# Mutating an antibody Fv against a cupin-superfamily mannose-6-phosphate isomerase

Target, the mannose-6-phosphate isomerase from Thiohalomonas denitrificans: MRTYTIMPENGFHVLGKSDRSEAATMVLEAGETTGGADNRHSGSDQWLYVLQGSGEATVGDASVGLTPGMLLLIEAGETHQVSASPDGPLQTLNFYAPPAY

Starting antibody Fv: VH: EVQLQESGPSLVKPSQTLSLTCSVTGDSISRYSWSWIRKFPGNKLEYMGYISVLGWTLYHPSLKSRISITRDTSKNQYYLQLNSVTTEDTATYYCARNRLYYWGQGTSVTVSS VL: DIVLTQSPATLSVTPGDSVSLSCRASQSVSSSLHWYQQKSHESPRLLIKYASELASGIPSRFSGSGSGTDFTLSINSVETEDFGMYFCQQDYGSLRTFGGGTKLEIK

Modelled complex:
Amino acid sequence: MRTYTIMPENGFHVLGKSDRSEAATMVLEAGETTGGADNRHSGSDQWLYVLQGSGEATVGDASVGLTPGMLLLIEAGETHQVSASPDGPLQTLNFYAPPAY
Amino acid sequence: EVQLQESGPSLVKPSQTLSLTCSVTGDSISRYSWSWIRKFPGNKLEYMGYISVLGWTLYHPSLKSRISITRDTSKNQYYLQLNSVTTEDTATYYCARNRLYYWGQGTSVTVSS
Amino acid sequence: DIVLTQSPATLSVTPGDSVSLSCRASQSVSSSLHWYQQKSHESPRLLIKYASELASGIPSRFSGSGSGTDFTLSINSVETEDFGMYFCQQDYGSLRTFGGGTKLEIK
């Protein structure tokens, strides 16, 4: 059994993983957007849970507003981009199945 | 198939407000974020800003004091308002959907006395 | 703000030639770099997304490569319909920006 205290800080931070899953936090500063090498996970589903703040996720061509308490599934191979609103940071808890990092 | 169409005046006098409409068919505007882009004489493109799914806006810093992007989901339209225009605002204006994969045809706007 | 610098500004070629267009970013944009074609009196058309992914309906003679700060659009055996403007665009930063463009014209 392993336990983790979630203390979100700017950027992407792996909390822990097993052979079958991985947990991480991601904090985007106000107006910041994810991109680049993380635009898809060809072999892993990503569950994204909004801890605090608001933002927008674009998966393929579809968009959804992100607010605290939302849980988003991004399936393996789907392109995605996540943006924090200009009003403040977006804090998320993410799970990958299988591990992506 | 999603289609975007810009409409508005082709001529605006200096110091006036430029107001443009983007009419969208084939999708609900509430499901996406929406952008305005302009192309100046000389083929330079400028990303002006967008309105998000939740309704917040993000603007190019050089325009922030005089730009407004709004939407009306019941009409499936979103709008550009640019205040205090000068001849430097003469351009072709485009509306586009998120990630800029779908563009309108563009509307030419001249700012002249 | 992320500045994209395209070179050359103009490229004069004969149909059948193969060409490469450069886009350099002032800071890393990872692979969040996209290429557009714009012909006279038309809207921009997406060619390449995420540096190297061919957009739907785009001929395979177009290809893209690069990551970080240096990106290339390649056209293998230019056709007469390919002449026009080419722009790179990044969406890694908080605001999207465009390169200054490369004009591909007939020699």

The site covered target strands bearing Glu56, Thr58, Ser63, Gly65 and Gln81, plus neighbouring loops around Gly35–Arg40, Asp61 and Pro86. Initially, the heavy chain lay against the target's Gly55–Gly65 stretch and Pro86, while the light chain met Gly35–Arg40, Thr79 and Gln81. Numbering is sequential along each chain.

All structures and binding effects here were computed rather than measured, and may be mistaken.

## Trial 1: heavy-chain Tyr32Lys/Leu58Arg and light-chain Ser94Glu

These mutations were predicted to impair binding severely. Heavy-chain Tyr32 had rested against target Asp61 and Ala62, heavy-chain Leu58 had lacked a consistent partner, and light-chain Ser94 had grazed target Gly31. The variant could not be placed reliably on the target, so the loss could not be traced to any one new charge. The starting design remained the running best.

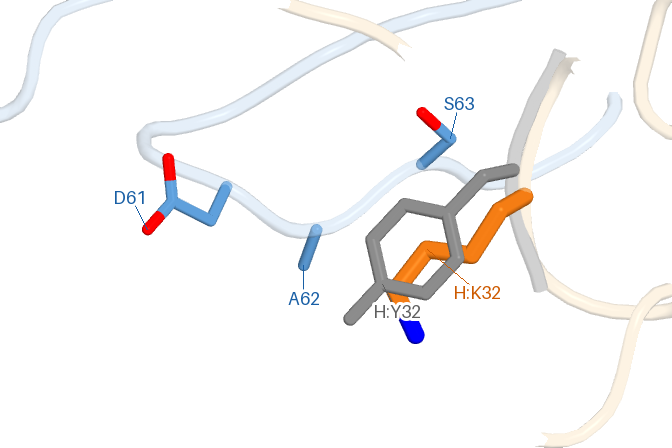
Heavy-chain Tyr32Lys, with the old side chain gray, the new one orange, and target Asp61, Ala62 and Ser63 blue. Throughout, dashed lines are the polar contacts of just the one model drawn; a bond that most other predictions lack is treated as absent in the text.

## Trial 2: heavy-chain Ser52Ala/Thr57Ser and light-chain Ser31Leu

The modelled interface improved with this combination, which became the running best. Light-chain Ser31 had made no lasting contact, whereas leucine packed against target Asp38 and hydrogen-bonded to it through its own backbone. Heavy-chain positions 52 and 57 still only brushed target Glu56 and Pro86, respectively.

Elsewhere, heavy-chain Ser33 lost its hydrogen bond to target Glu56, and heavy-chain Tyr32 and Val53 lost packing against target Asp61 and Val64. The new hold on target Asp38 may have outweighed these losses, but no mutation was tested alone.

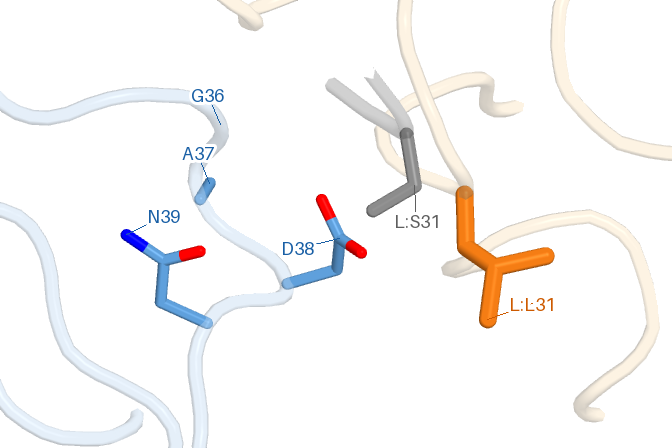
Light-chain Ser31Leu beside target Gly36, Ala37, Asp38 and Asn39.

## Trial 3: heavy-chain Leu54Ser and light-chain Gly93Leu/Ser94Pro

This variant was predicted to bind far more weakly and was dropped. Heavy-chain Leu54 had covered target Gly65, while light-chain Gly93 and Ser94 had skimmed the surface around target Thr33. No dependable arrangement of the complex emerged afterward. Losing the leucine's nonpolar surface could have contributed, as could crowding and stiffening the light-chain loop.

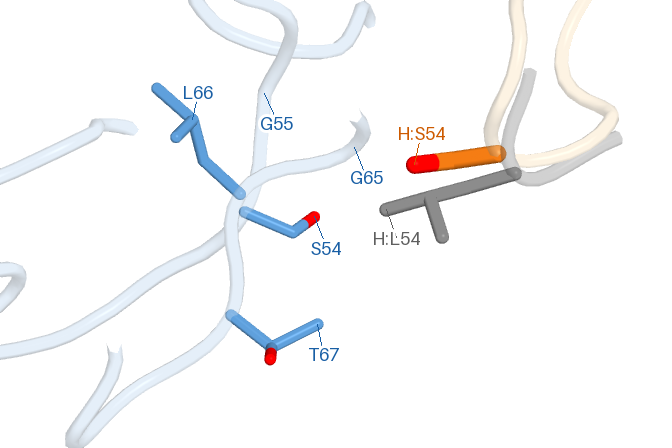
Heavy-chain Leu54Ser with target Gly55, Gly65, Leu66 and their neighbours.

## Trial 4: heavy-chain Tyr101Gly and light-chain Gly93Asp

The predicted effect of this pair was negative, leaving the running best unchanged. Heavy-chain Tyr101 had leaned on target Asp61, a contact that glycine did not maintain. Light-chain Asp93 remained at the fringe of target Thr33 and Gln81 but no longer touched Gly35. Removing the aromatic ring was a plausible cost, though inseparable from adding the aspartate.

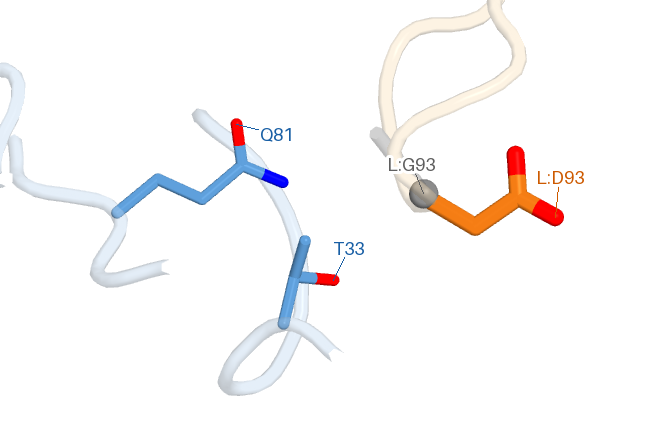
Light-chain Gly93Asp near target Thr33 and Gln81.

## Trial 5: light-chain Ser32Thr

Light-chain Ser32Thr was predicted to diminish binding and was not kept. In the running best, the serine nestled against target Gly36 and hydrogen-bonded to the backbone of Ala37 and to both backbone and side chain of Asp38. Threonine held none of these contacts. It retained a hydroxyl, so its extra methyl group probably did not fit so close to the target loop.

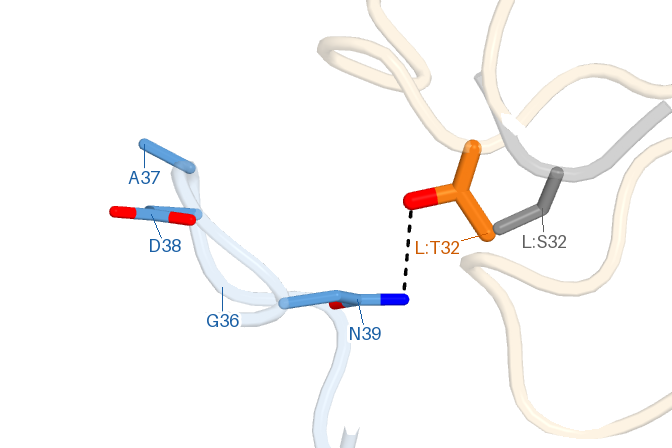
Light-chain Ser32Thr alongside target Gly36, Ala37, Asp38 and Asn39.

## Trial 6: heavy-chain Arg99Gln

Predicted binding was essentially unchanged by heavy-chain Arg99Gln, and arginine was retained. Glutamine preserved the packing against target Thr58 but lost the hydrogen bond to the backbone of Gly60. Meanwhile, heavy-chain Ser33 regained its bond to target Glu56, and heavy-chain Leu58 settled against target Gly31, perhaps compensating.

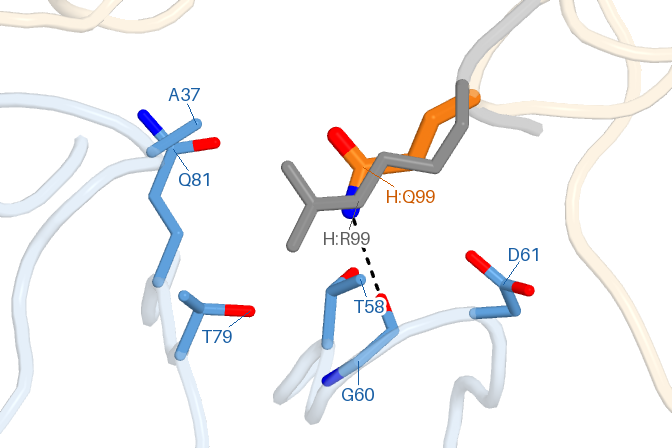
Heavy-chain Arg99Gln among target residues including Thr58, Gly60, Asp61 and Gln81.

## Trial 7: heavy-chain Trp56Leu and light-chain Gly93Tyr

With these mutations the modelled interface deteriorated sharply, and both were discarded. Heavy-chain Trp56 had spread across target Gly55, Glu56, Ser85 and Pro86, while light-chain Gly93 had lightly touched target Thr33, Gly35 and Gln81. The variant had no trustworthy binding geometry. Leucine may have been too small to replace the flat indole, or tyrosine too large for the glycine's place.

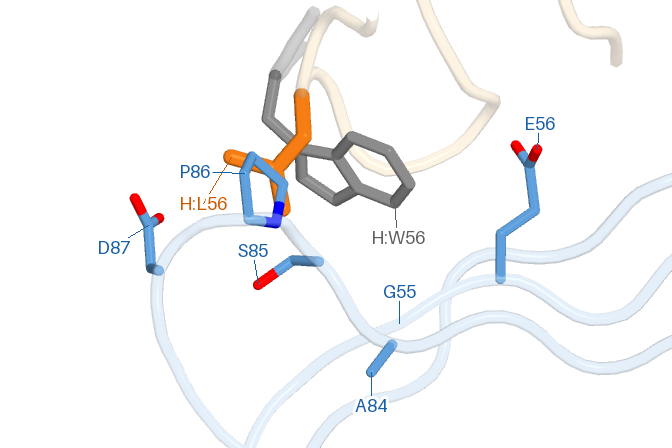
Heavy-chain Trp56Leu laid onto the earlier design's pose, near target Gly55, Glu56, Ser85 and Pro86.

## Trial 8: heavy-chain Arg31Ser/Ala52Gly/Ser57Thr

The predicted effect of this trio was strongly negative, so the running best stood. Heavy-chain Ser31 formed a backbone-to-backbone hydrogen bond with target Ser63, which arginine had only grazed. Heavy-chain position 52 still brushed target Glu56, and position 57 lost its faint contact with target Pro86.

Heavy-chain Tyr32 and Val53 also regained packing, and heavy-chain Arg97 gained a salt bridge to target Asp61. These contacts did not explain the loss. Greater loop flexibility from the glycine was one untested possibility.

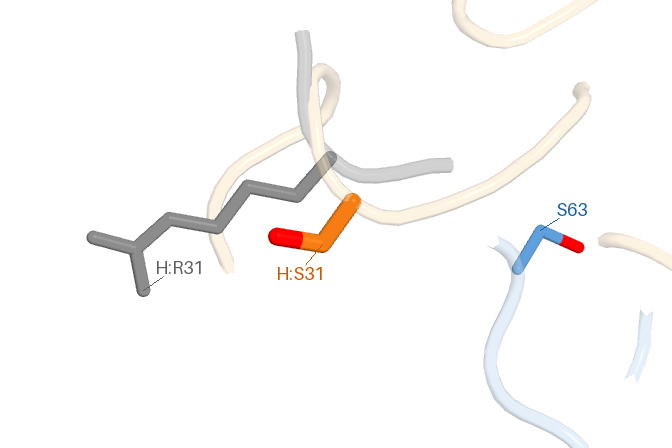
Heavy-chain Arg31Ser next to target Ser63.

## Trial 9: light-chain Asp91Tyr

Light-chain Asp91Tyr was predicted to impair binding and was set aside. The residue kept its backbone hydrogen bond to target Gln81 and added packing against Ala37, so the contacts alone did not account for the result. The ring's bulk or the loss of negative charge may have cost more than the packing returned.

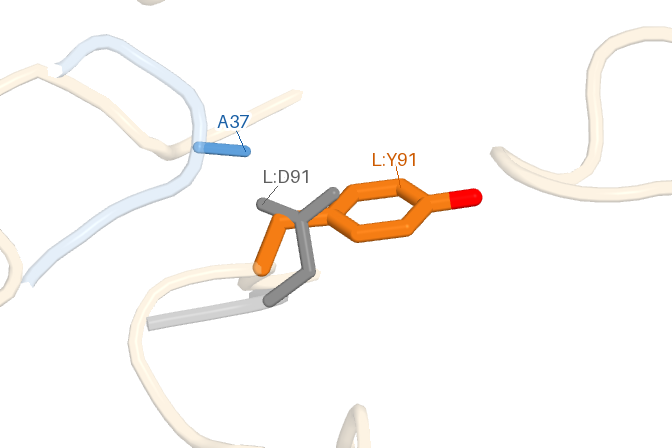
Light-chain Asp91Tyr beside target Ala37.

## Trial 10: heavy-chain Arg99Tyr

With heavy-chain Arg99Tyr, the antibody was predicted to bind more weakly, and arginine again stayed. Tyrosine still lay against target Thr58 but hydrogen-bonded to Gln81 instead of the Gly60 backbone. Glutamine had lost that same backbone bond without a net penalty, suggesting that a rigid ring suited this position less well than a flexible polar chain.

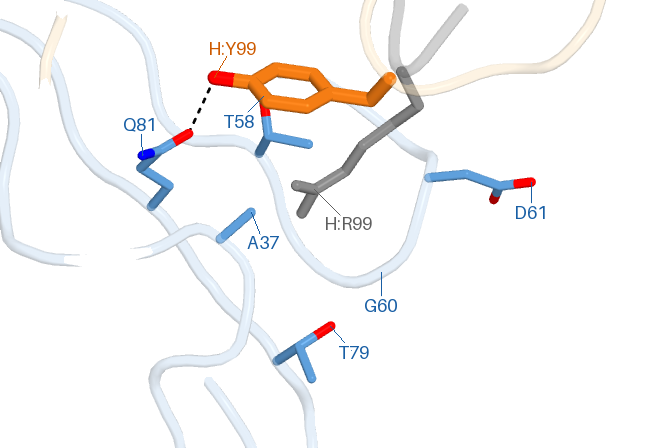
Heavy-chain Arg99Tyr with target residues including Thr58, Gly60, Asp61 and Gln81.

## Trial 11: light-chain Ser30Lys/Glu53Arg

The modelled interface deteriorated with this pair, and neither mutation was carried forward. Light-chain Ser30 had hydrogen-bonded to target Asp38, whereas lysine found no stable partner. Light-chain Glu53 had formed a salt bridge with target Arg40, whereas arginine merely skimmed target Asp38 and Thr79. Either loss could have mattered, and adding positive charge near the target's aspartate produced no replacement salt bridge.

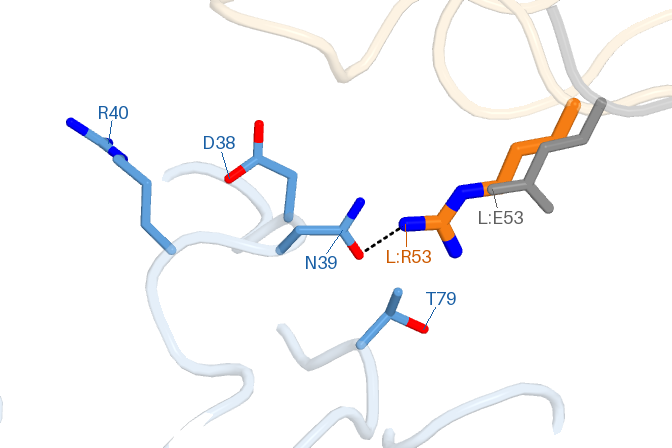
Light-chain Glu53Arg near target Asp38, Asn39, Arg40 and Thr79.

## Trial 12: heavy-chain Tyr32Thr and light-chain Asp91Glu

Together these mutations were predicted to boost binding, and both entered the running best. Heavy-chain Tyr32 had been only marginally in contact with target Asp61 and Ala62, while the smaller threonine hydrogen-bonded to target Ser63. Light-chain Glu91 kept the backbone bond to target Gln81 and added packing and a backbone-to-backbone hydrogen bond with Ala37. Heavy-chain Arg99 also gained a salt bridge to target Asp61.

Unlike tyrosine at light-chain position 91, glutamate reached target Ala37 while remaining flexible and acidic. That may have helped, although its contribution could not be separated from the threonine's.

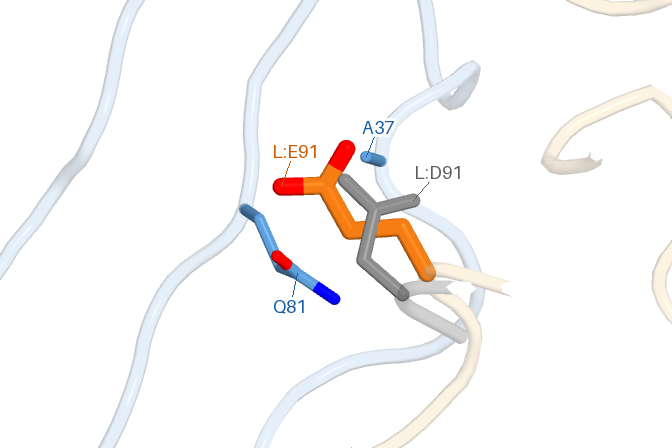
Light-chain Asp91Glu with target Ala37 and Gln81.

## Trial 13: light-chain Ser94Arg

Light-chain Ser94Arg had a negative predicted effect and was not adopted. Serine had only grazed target Gly31 and Thr33, whereas arginine packed against target Thr33 and Ser83 and formed a salt bridge with Glu56. Heavy-chain Tyr50 gained a hydrogen bond to that glutamate, but heavy-chain Val53 lost its backbone bond to it. The rearrangement, or the cost of stripping water from the charges, may have outweighed the new contacts.

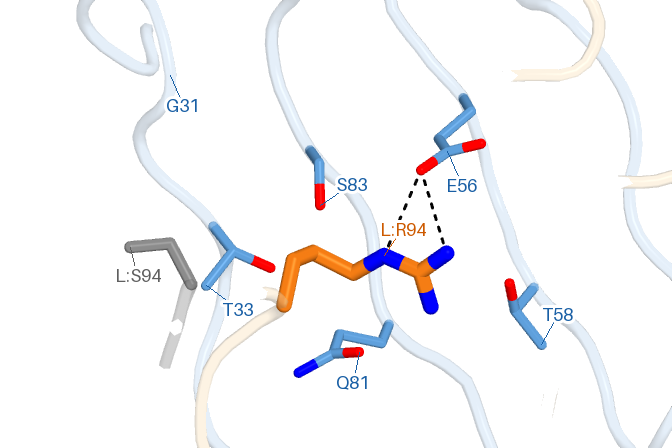
Light-chain Ser94Arg among target residues including Thr33, Glu56 and Ser83.

## Trial 14: heavy-chain Val53Ile

Heavy-chain Val53Ile was predicted to diminish binding, so valine remained. Isoleucine preserved the backbone hydrogen bond to target Glu56 and the contact with Ser63, but its other packing shifted from target Gly65 to Glu56 and Val64. The smaller valine apparently fitted this strand surface better.

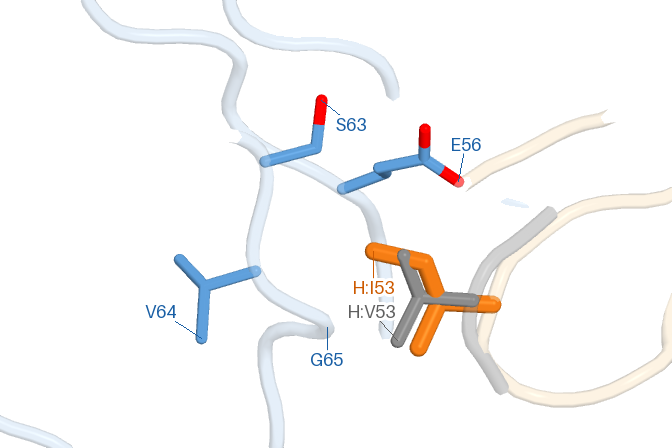
Heavy-chain Val53Ile beside target Glu56, Ser63, Val64 and Gly65.

## Trial 15: heavy-chain Arg31Ser

With heavy-chain Arg31Ser alone, the design was predicted to bind more tightly and became the running best. Both residues only brushed target Ser63, so the contacts offered no explanation. The result suggested that the large predicted loss in trial 8 arose from the accompanying mutations or from the different background.

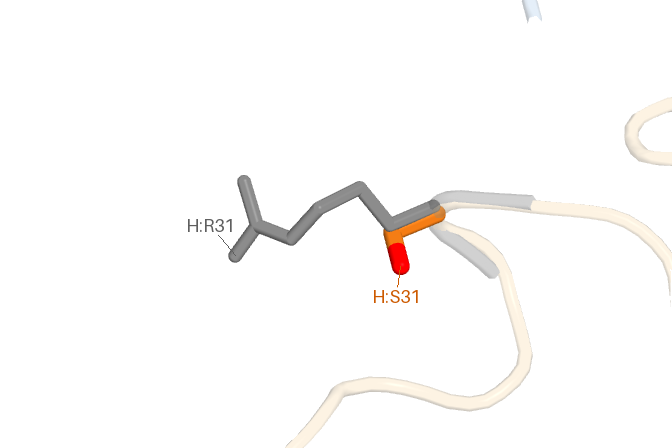
Heavy-chain Arg31Ser, with no target residue close enough to be drawn.

## The final design

The best design overall carried heavy-chain Arg31Ser/Tyr32Thr/Ser52Ala/Thr57Ser and light-chain Ser31Leu/Asp91Glu. It was predicted to bind far more tightly than the start, and its interface was modelled with confidence.

Final sequence: VH: EVQLQESGPSLVKPSQTLSLTCSVTGDSISSTSWSWIRKFPGNKLEYMGYIAVLGWSLYHPSLKSRISITRDTSKNQYYLQLNSVTTEDTATYYCARNRLYYWGQGTSVTVSS VL: DIVLTQSPATLSVTPGDSVSLSCRASQSVSLSLHWYQQKSHESPRLLIKYASELASGIPSRFSGSGSGTDFTLSINSVETEDFGMYFCQQEYGSLRTFGGGTKLEIK

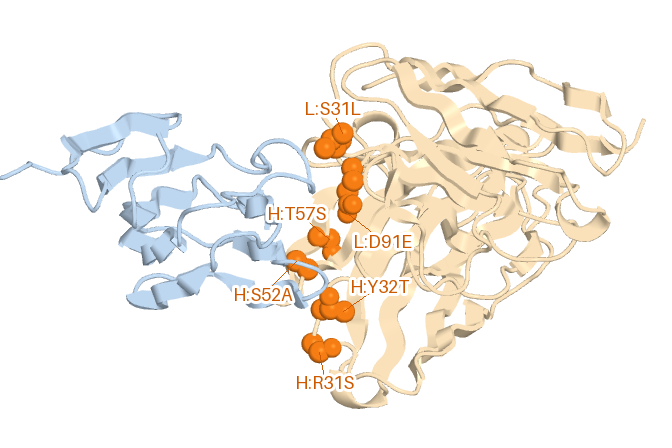
The whole final complex, with the target pale blue, the antibody pale orange, and side chains that differ from the start as orange spheres.

## What this target wants from a binder

At the target's Gly35–Asp38 loop, the predictions favored a close fit rich in backbone hydrogen bonds. Light-chain Ser30 and Ser32 offered small hydroxyl side chains to target Asp38, and even threonine was disfavored in place of Ser32. Light-chain Leu31 and Glu91, each introduced in a favorable combination, packed against target Asp38 and Ala37, respectively. Light-chain Tyr50 and Tyr92 added aromatic packing, while light-chain Gly93 bonded through its backbone to target Gly35 and Gln81.

Across the target's strands and Pro86, the favored design kept nonpolar heavy-chain Val53, Leu54 and Trp56, though only the valine was tested alone. Heavy-chain Asn98 hydrogen-bonded to target Ser63, and heavy-chain Arg99 and Tyr101 engaged target Asp61. The predictions favored arginine or glutamine over tyrosine at heavy-chain position 99, and serine over arginine at heavy-chain position 31. Heavy-chain Thr32 was supported only alongside light-chain Glu91.

The predictions argued against enlarging light-chain Ser32 or heavy-chain Val53, and against tyrosine at light-chain position 91 or arginine at 94. They also disfavored every combination that replaced light-chain Gly93, trimmed heavy-chain Leu54, Trp56 or Tyr101, or made light-chain positions 30 and 53 basic. Added contacts alone were a poor guide, since several variants gained them and were still predicted to bind more weakly.